# Exploring a minibinder's interface with a nematode BTB protein

The surface covered here belongs to a BTB domain-containing protein from Caenorhabditis nigoni. It lies toward the end of the target sequence, where short helices and loops present hydrophobic side chains among polar and charged ones. An 88-residue minibinder lays its first and third helices across it.

Target sequence: MLYGESAIDDSTVEGILHIGDMYATPMVVRKCEEFLLEKSKKSAKKLLEMVARYNLENLKQKCMSEIKTVADIQAVLPSNVEDLDHQILAELFKKSISLH

Starting binder: SLSPREKKLIKKLKRNIEVAKFNMKELLSKGLVKNPENKKEIEKSLKRLDEVEKTNNRELLAEVLKKTIPLLFYILKDIEERRKKKNN

Binder helix 1 runs from target V81 and E82, past H86, to F93 and I97. Helix 3 shares target V81 and F93 and also reaches V70, Q74 and H100. All structures and binding outcomes here are predictions, with no experimental measurements behind them.

Each variant is made from the template, meaning the best design so far, and compared with it. Swaps are always in the binder.

## The middle of helix 1

V19R replaces a valine that nestles among target H86, L89, A90 and F93. The computed call is weaker binding. The variant has no reliable bound pose, plausibly because a long, charged side chain suits this largely hydrophobic spot poorly.

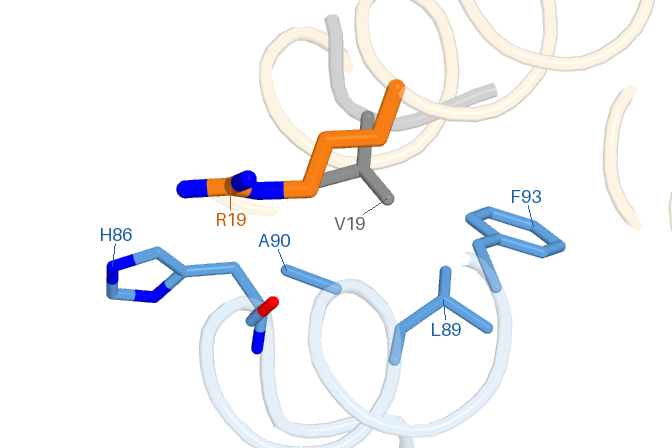
V19R near target H86, L89, A90 and F93, with the old side chain gray, the new one orange and target residues blue. Only one of the repeated predictions is pictured each time, with dashes for its possible hydrogen bonds; a bond that most other predictions lack is treated as absent in the text.

V19Y offers the same target residues an aromatic ring. Grafting it onto the template loosens the predicted grip, and again the binder cannot be placed with confidence. Arginine and tyrosine are both much larger than valine, so limited room could explain both results.

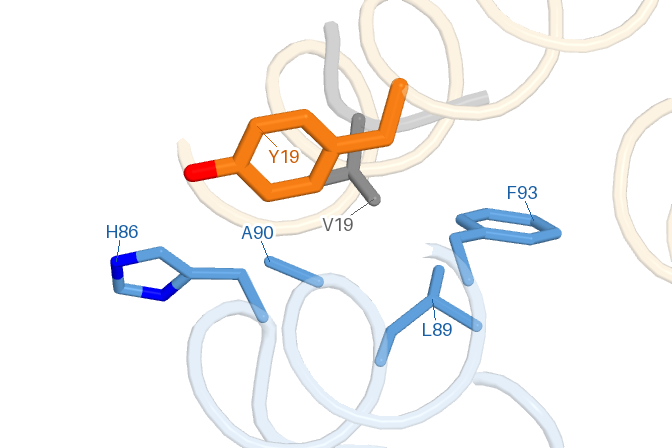
V19Y beside target H86, L89, A90 and F93.

## Around target F93 and V81

L76D puts an acid in place of a helix 3 leucine that touches target V70, F93 and S96. The predicted verdict is essentially unchanged binding, and the template stays. The aspartate only grazes target H100, while binder L27, I69 and F73 lose contact with target I97, F93 and Q74, respectively. The contacts do not explain this tolerance.

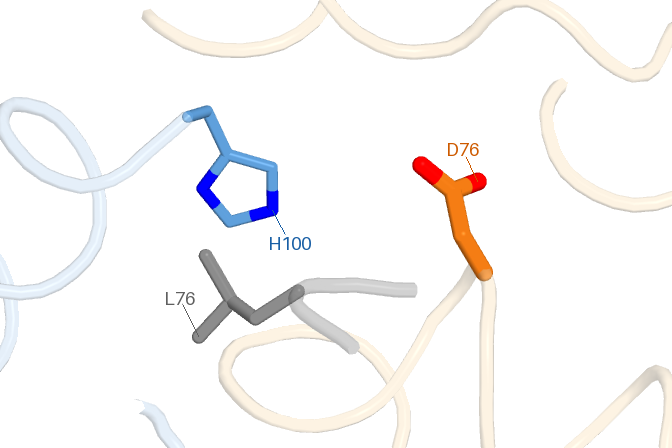
L76D near target H100, with the old binder laid onto the new pose.

K66S shortens a helix 3 lysine resting against target V81. The binder bearing it is predicted to stick better and becomes the template. Serine keeps that contact, and binder E80 gains one with target T69. Shedding a long, flexible side chain may let the helix settle more comfortably.

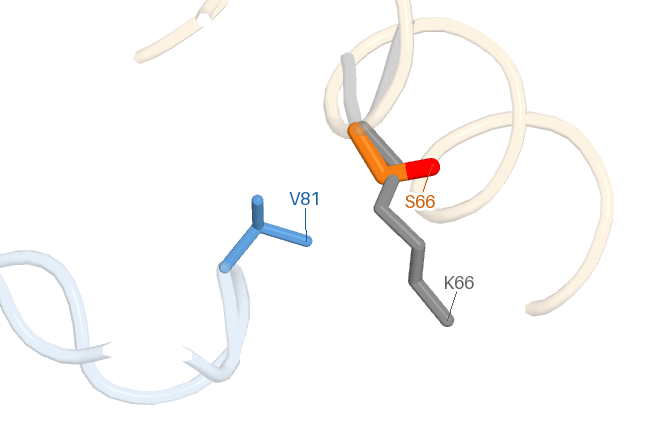
K66S beside target V81.

L13Y and L72K together replace a helix 1 leucine touching target V81 and E82 and a helix 3 leucine touching target F93. Modelled binding is far weaker than the template's, with no dependable pose. Either tyrosine's bulk or lysine's charge could disrupt the hydrophobic packing, but their effects cannot be separated.

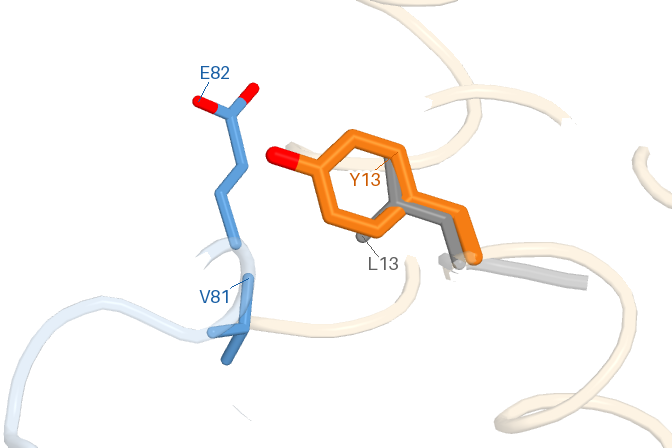
L13Y near target V81 and E82, with the variant laid onto the earlier pose.

## Helix 3 beside target V70 and Q74

E80A removes a glutamate that touches target T69 and V70 and hydrogen-bonds to the latter's backbone. In silico, affinity declines. Alanine merely brushes target H100, binder L76 leaves target V70, and binder R83 loses its hydrogen bond to the target L99 backbone. The glutamate probably helps anchor this end of the helix.

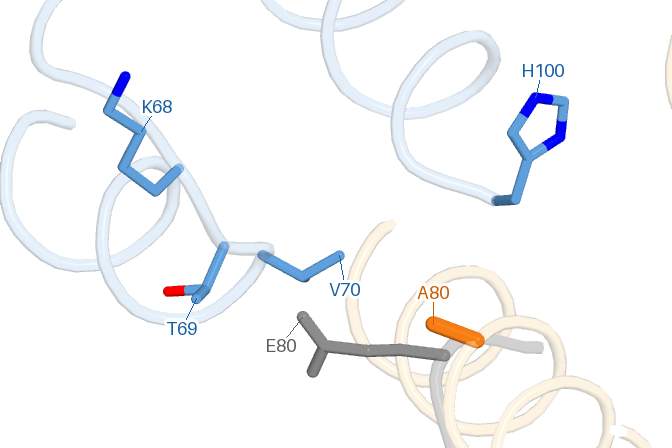
E80A with target K68, T69, V70 and H100.

K77H changes a lysine that lies against target V70 and hydrogen-bonds to target Q74. The predicted call is worse binding. Histidine hardly reaches either residue, and binder E80 loses contact with target T69. Lysine's reach seems useful in this template.

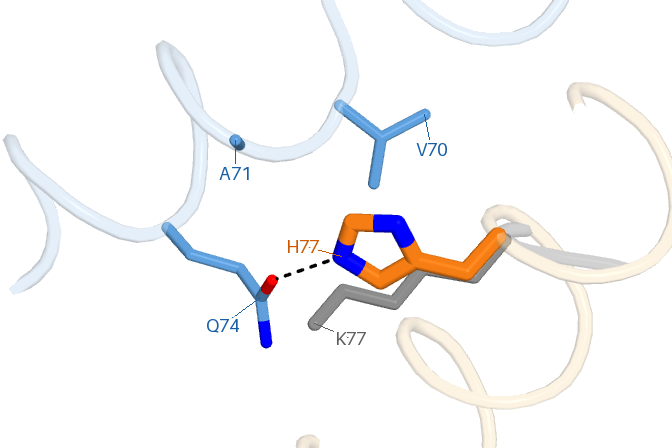
K77H with target V70, A71 and Q74.

K77S trades the same lysine for a small polar residue. Adding it to the template loosens the modelled grip. Serine only skims target V70, and binder E80 again parts from target T69. Although serine can donate a hydrogen bond, it is probably too short to reach target Q74.

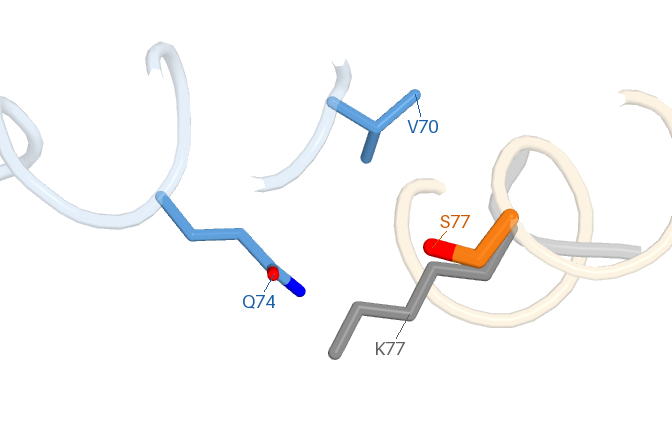
K77S beside target V70 and Q74.

F73Y and K77T alter that lysine along with a phenylalanine seated against target V70, I73, Q74 and L77. The computed verdict is greatly reduced binding. No trustworthy pose emerges. The added ring hydroxyl, the loss of lysine's reach, or both could be responsible.

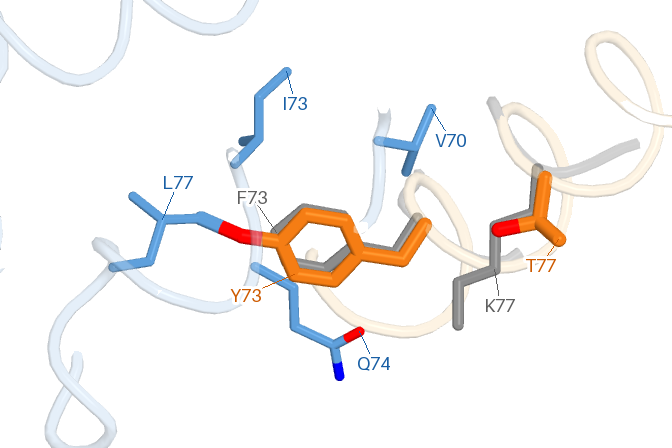
F73Y and K77T with target V70, I73, Q74 and L77.

## Helix 1 at the target loop

N16P replaces an asparagine that hydrogen-bonds to the backbone of target L84 and touches target L84, H86 and L89. The binder bearing it is expected to stick far worse than the template, and its placement is uncertain. Proline cannot supply that bond and probably distorts helix 1 too.

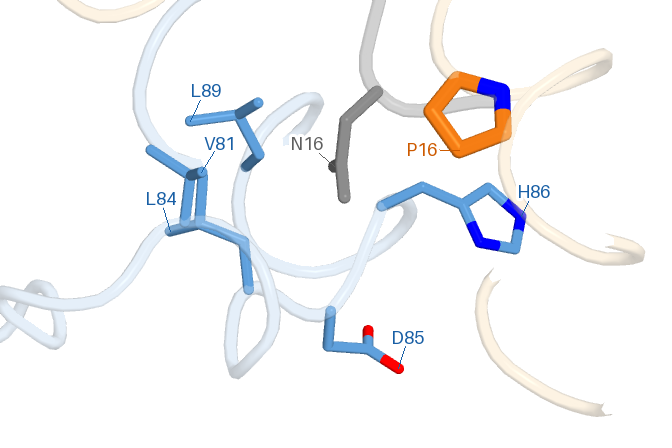
N16P near target L84, H86 and L89, with the variant laid onto the earlier pose.

N16F exchanges the same loop-binding asparagine for a large hydrophobic ring. Its predicted binding is far weaker than the template's, again without a reliable pose. Phenylalanine fits helices much better than proline, so the two results suggest that asparagine's compact shape and hydrogen bond matter in themselves.

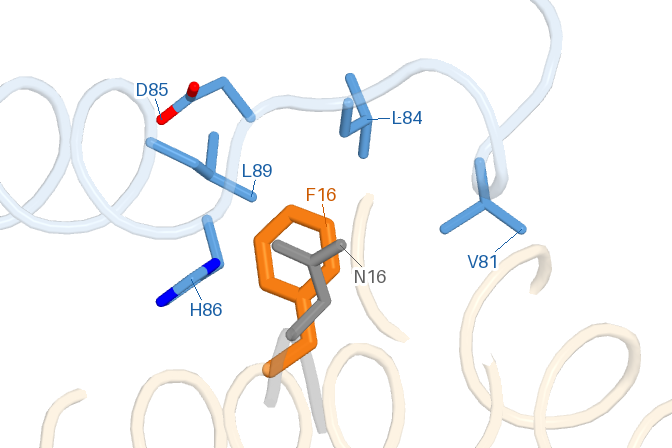
N16F with target V81, L84, D85, H86 and L89.

## The patch at target L77 and the scaffold behind the interface

F73Y now comes alone, adding a hydroxyl to the ring that meets target V70, I73, Q74 and L77. In silico, affinity falls steeply, and no convincing pose is found. This swap could therefore account for the earlier result with K77T. The hydroxyl may crowd the patch or be buried without a partner.

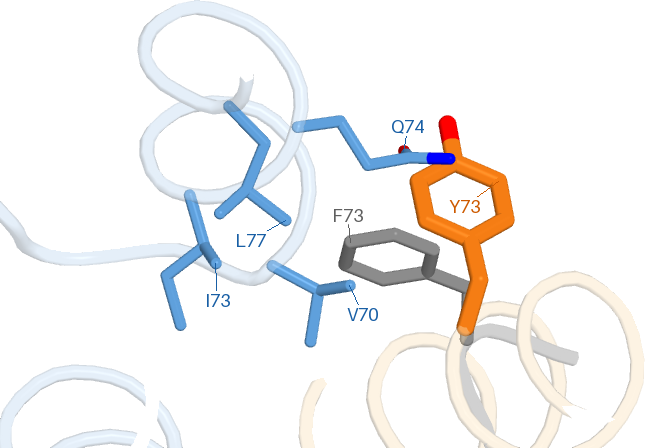
F73Y near target V70, I73, Q74 and L77, with the variant laid onto the earlier pose.

P36E changes a helix 2 proline that makes no lasting contact with the target. The computed call is better binding, so it joins K66S in the template. Glutamate also stays clear of the target, while binder F73 loses contact with target Q74 and binder R83 loses its bond to target L99. These contacts do not explain the gain, though replacing proline may steady the binder's fold.

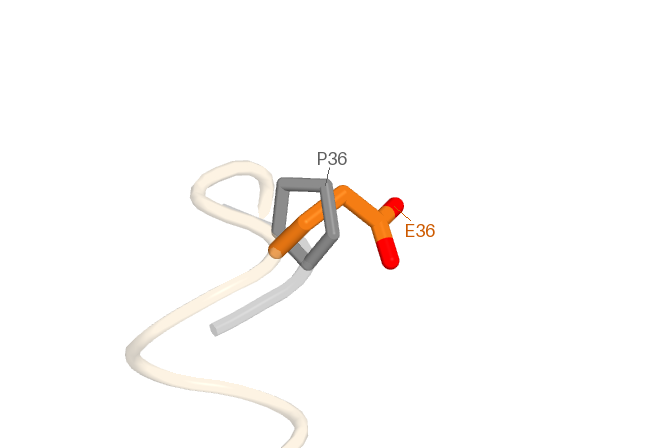
P36E, with no target residue close enough to be drawn.

S66K and K77F restore lysine beside target V81 and replace the lysine at 77, which in this template contacts only target V70. Grafting on the pair greatly loosens the predicted grip, leaving the pose unresolved. Undoing the favorable K66S probably contributes, and the new ring may crowd its neighbors, but neither effect is isolated here.

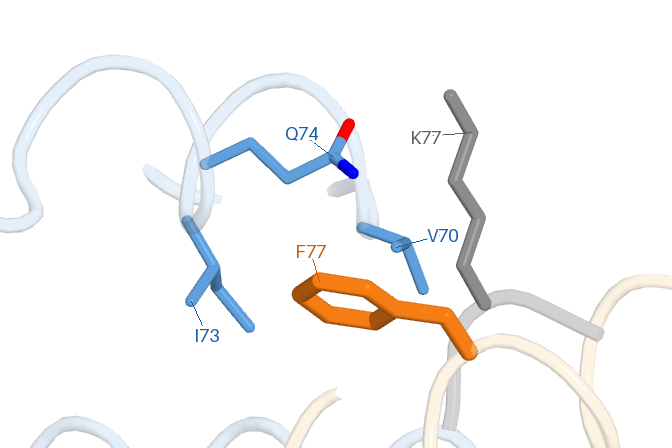
K77F with target V70, I73 and Q74.

R15K and F73L change an arginine against target H86 and the phenylalanine, now surrounded by target V70, I73, L77, L92 and F93. The modelled verdict is improved binding, and both enter the template. K15 still touches target H86, L73 keeps target V70 and L77, and binder V19 gains target H86 while losing F93. Leucine may fit more easily while remaining hydrophobic, although the credit belongs to the pair.

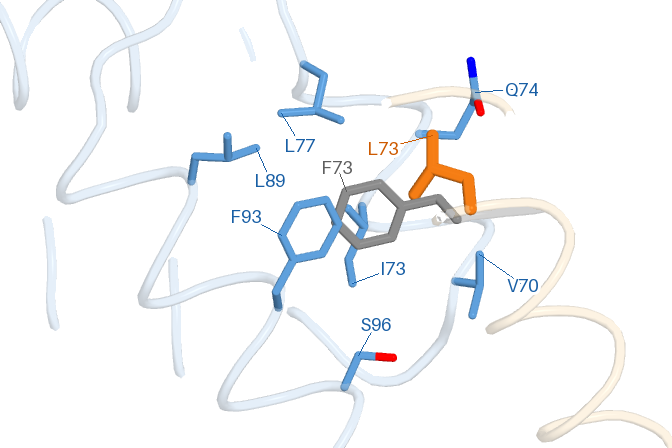
F73L amid target V70, I73, Q74, L77, L89, F93 and S96.

## The rim of the interface

A62K lengthens a helix 3 alanine that scarcely reaches target V81 and E82. The binder bearing it is predicted to stick about as well as the template, and it is not kept. Lysine forms a salt bridge with target E82, while binder S66 loses target V81. Such a bridge may do little more than repay the cost of drawing its charges away from water.

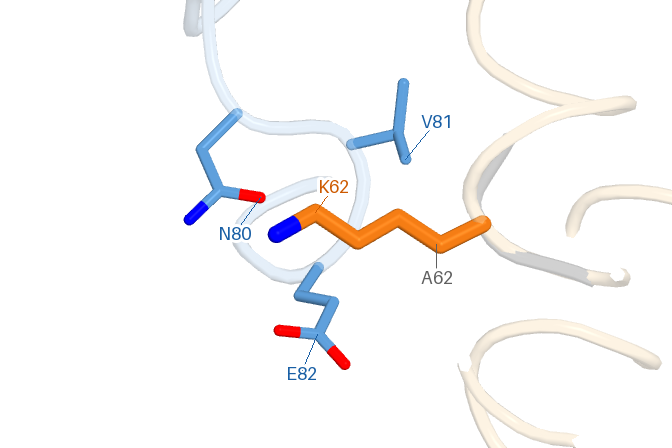
A62K with target N80, V81 and E82.

N23F replaces a helix 1 asparagine lying against target F93 and I97. Computed binding is on par with the template's, so asparagine stays. The ring keeps those neighbors and adds target A90 and K94, and binder L76 regains target V70. The added contacts bring no evident benefit, for reasons that are unclear.

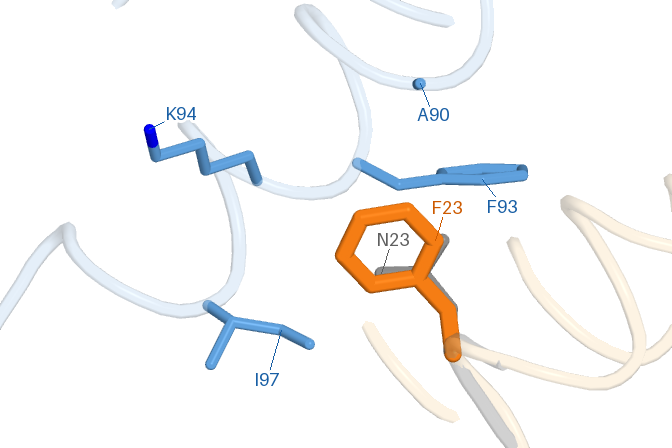
N23F with target A90, F93, K94 and I97.

I79V trims a helix 3 isoleucine that touches target H100. In silico, affinity is about level, and the template stands. Valine makes no persistent target contact, suggesting that this peripheral one contributes little.

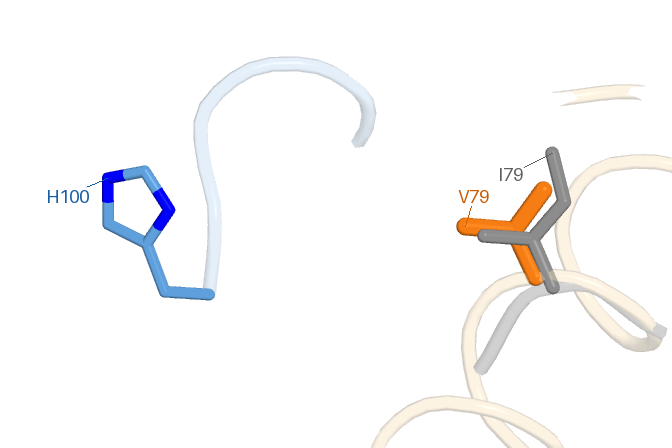
I79V near target H100.

K77G removes the side chain resting on target V70. The predicted call is no real difference, and the swap is not carried forward. Glycine barely meets target V70 and binder E80 loses its packing there, while binder K30 gains target I97. Unlike histidine and serine earlier, glycine replaces a lysine that already lacks its bond to target Q74, so there may be less to lose.

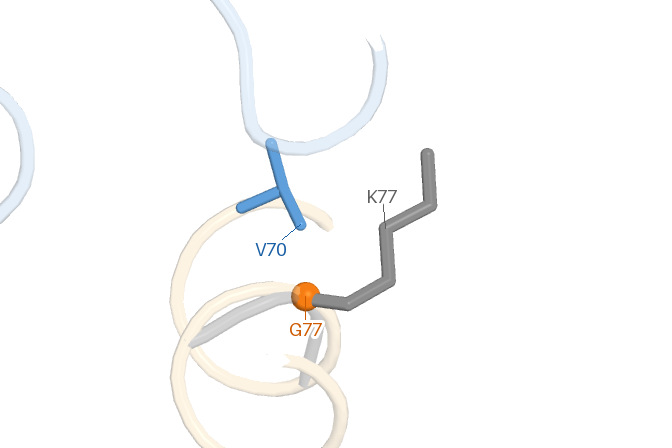
K77G beside target V70.

## The interface as a whole

The best design carries R15K, P36E, K66S and F73L. It is predicted to bind far better than the starting binder, with a confidently modelled interface.

Final binder: SLSPREKKLIKKLKKNIEVAKFNMKELLSKGLVKNEENKKEIEKSLKRLDEVEKTNNRELLAEVLSKTIPLLLYILKDIEERRKKKNN

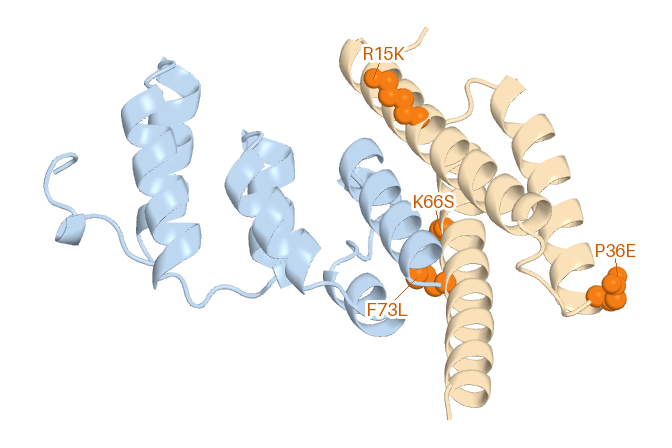
The final complex, with the target pale blue, the binder pale orange and side chains that differ from the start as orange spheres.

On binder helix 1, the predictions favor asparagine at 16, bonding to the backbone of target L84 and H86, and a compact hydrophobic residue at 19. On helix 3, they favor small serine at 66 beside target V81, a nonpolar residue at 73 against target V70 and L77, and glutamate at 80 to bond with the target V70 backbone. Leucine at 73 is supported only together with lysine at 15, and the leucines at 13 and 72 were likewise tested only jointly. Away from the interface, glutamate is preferred to proline at 36.

The swaps at binder 23, 62, 76 and 79 make little predicted difference, and the value of lysine at 77 appears to depend on the template. The predictions argue against bulky residues at 19, proline or phenylalanine at 16, tyrosine at 73, and giving up the hydrogen bond at 80.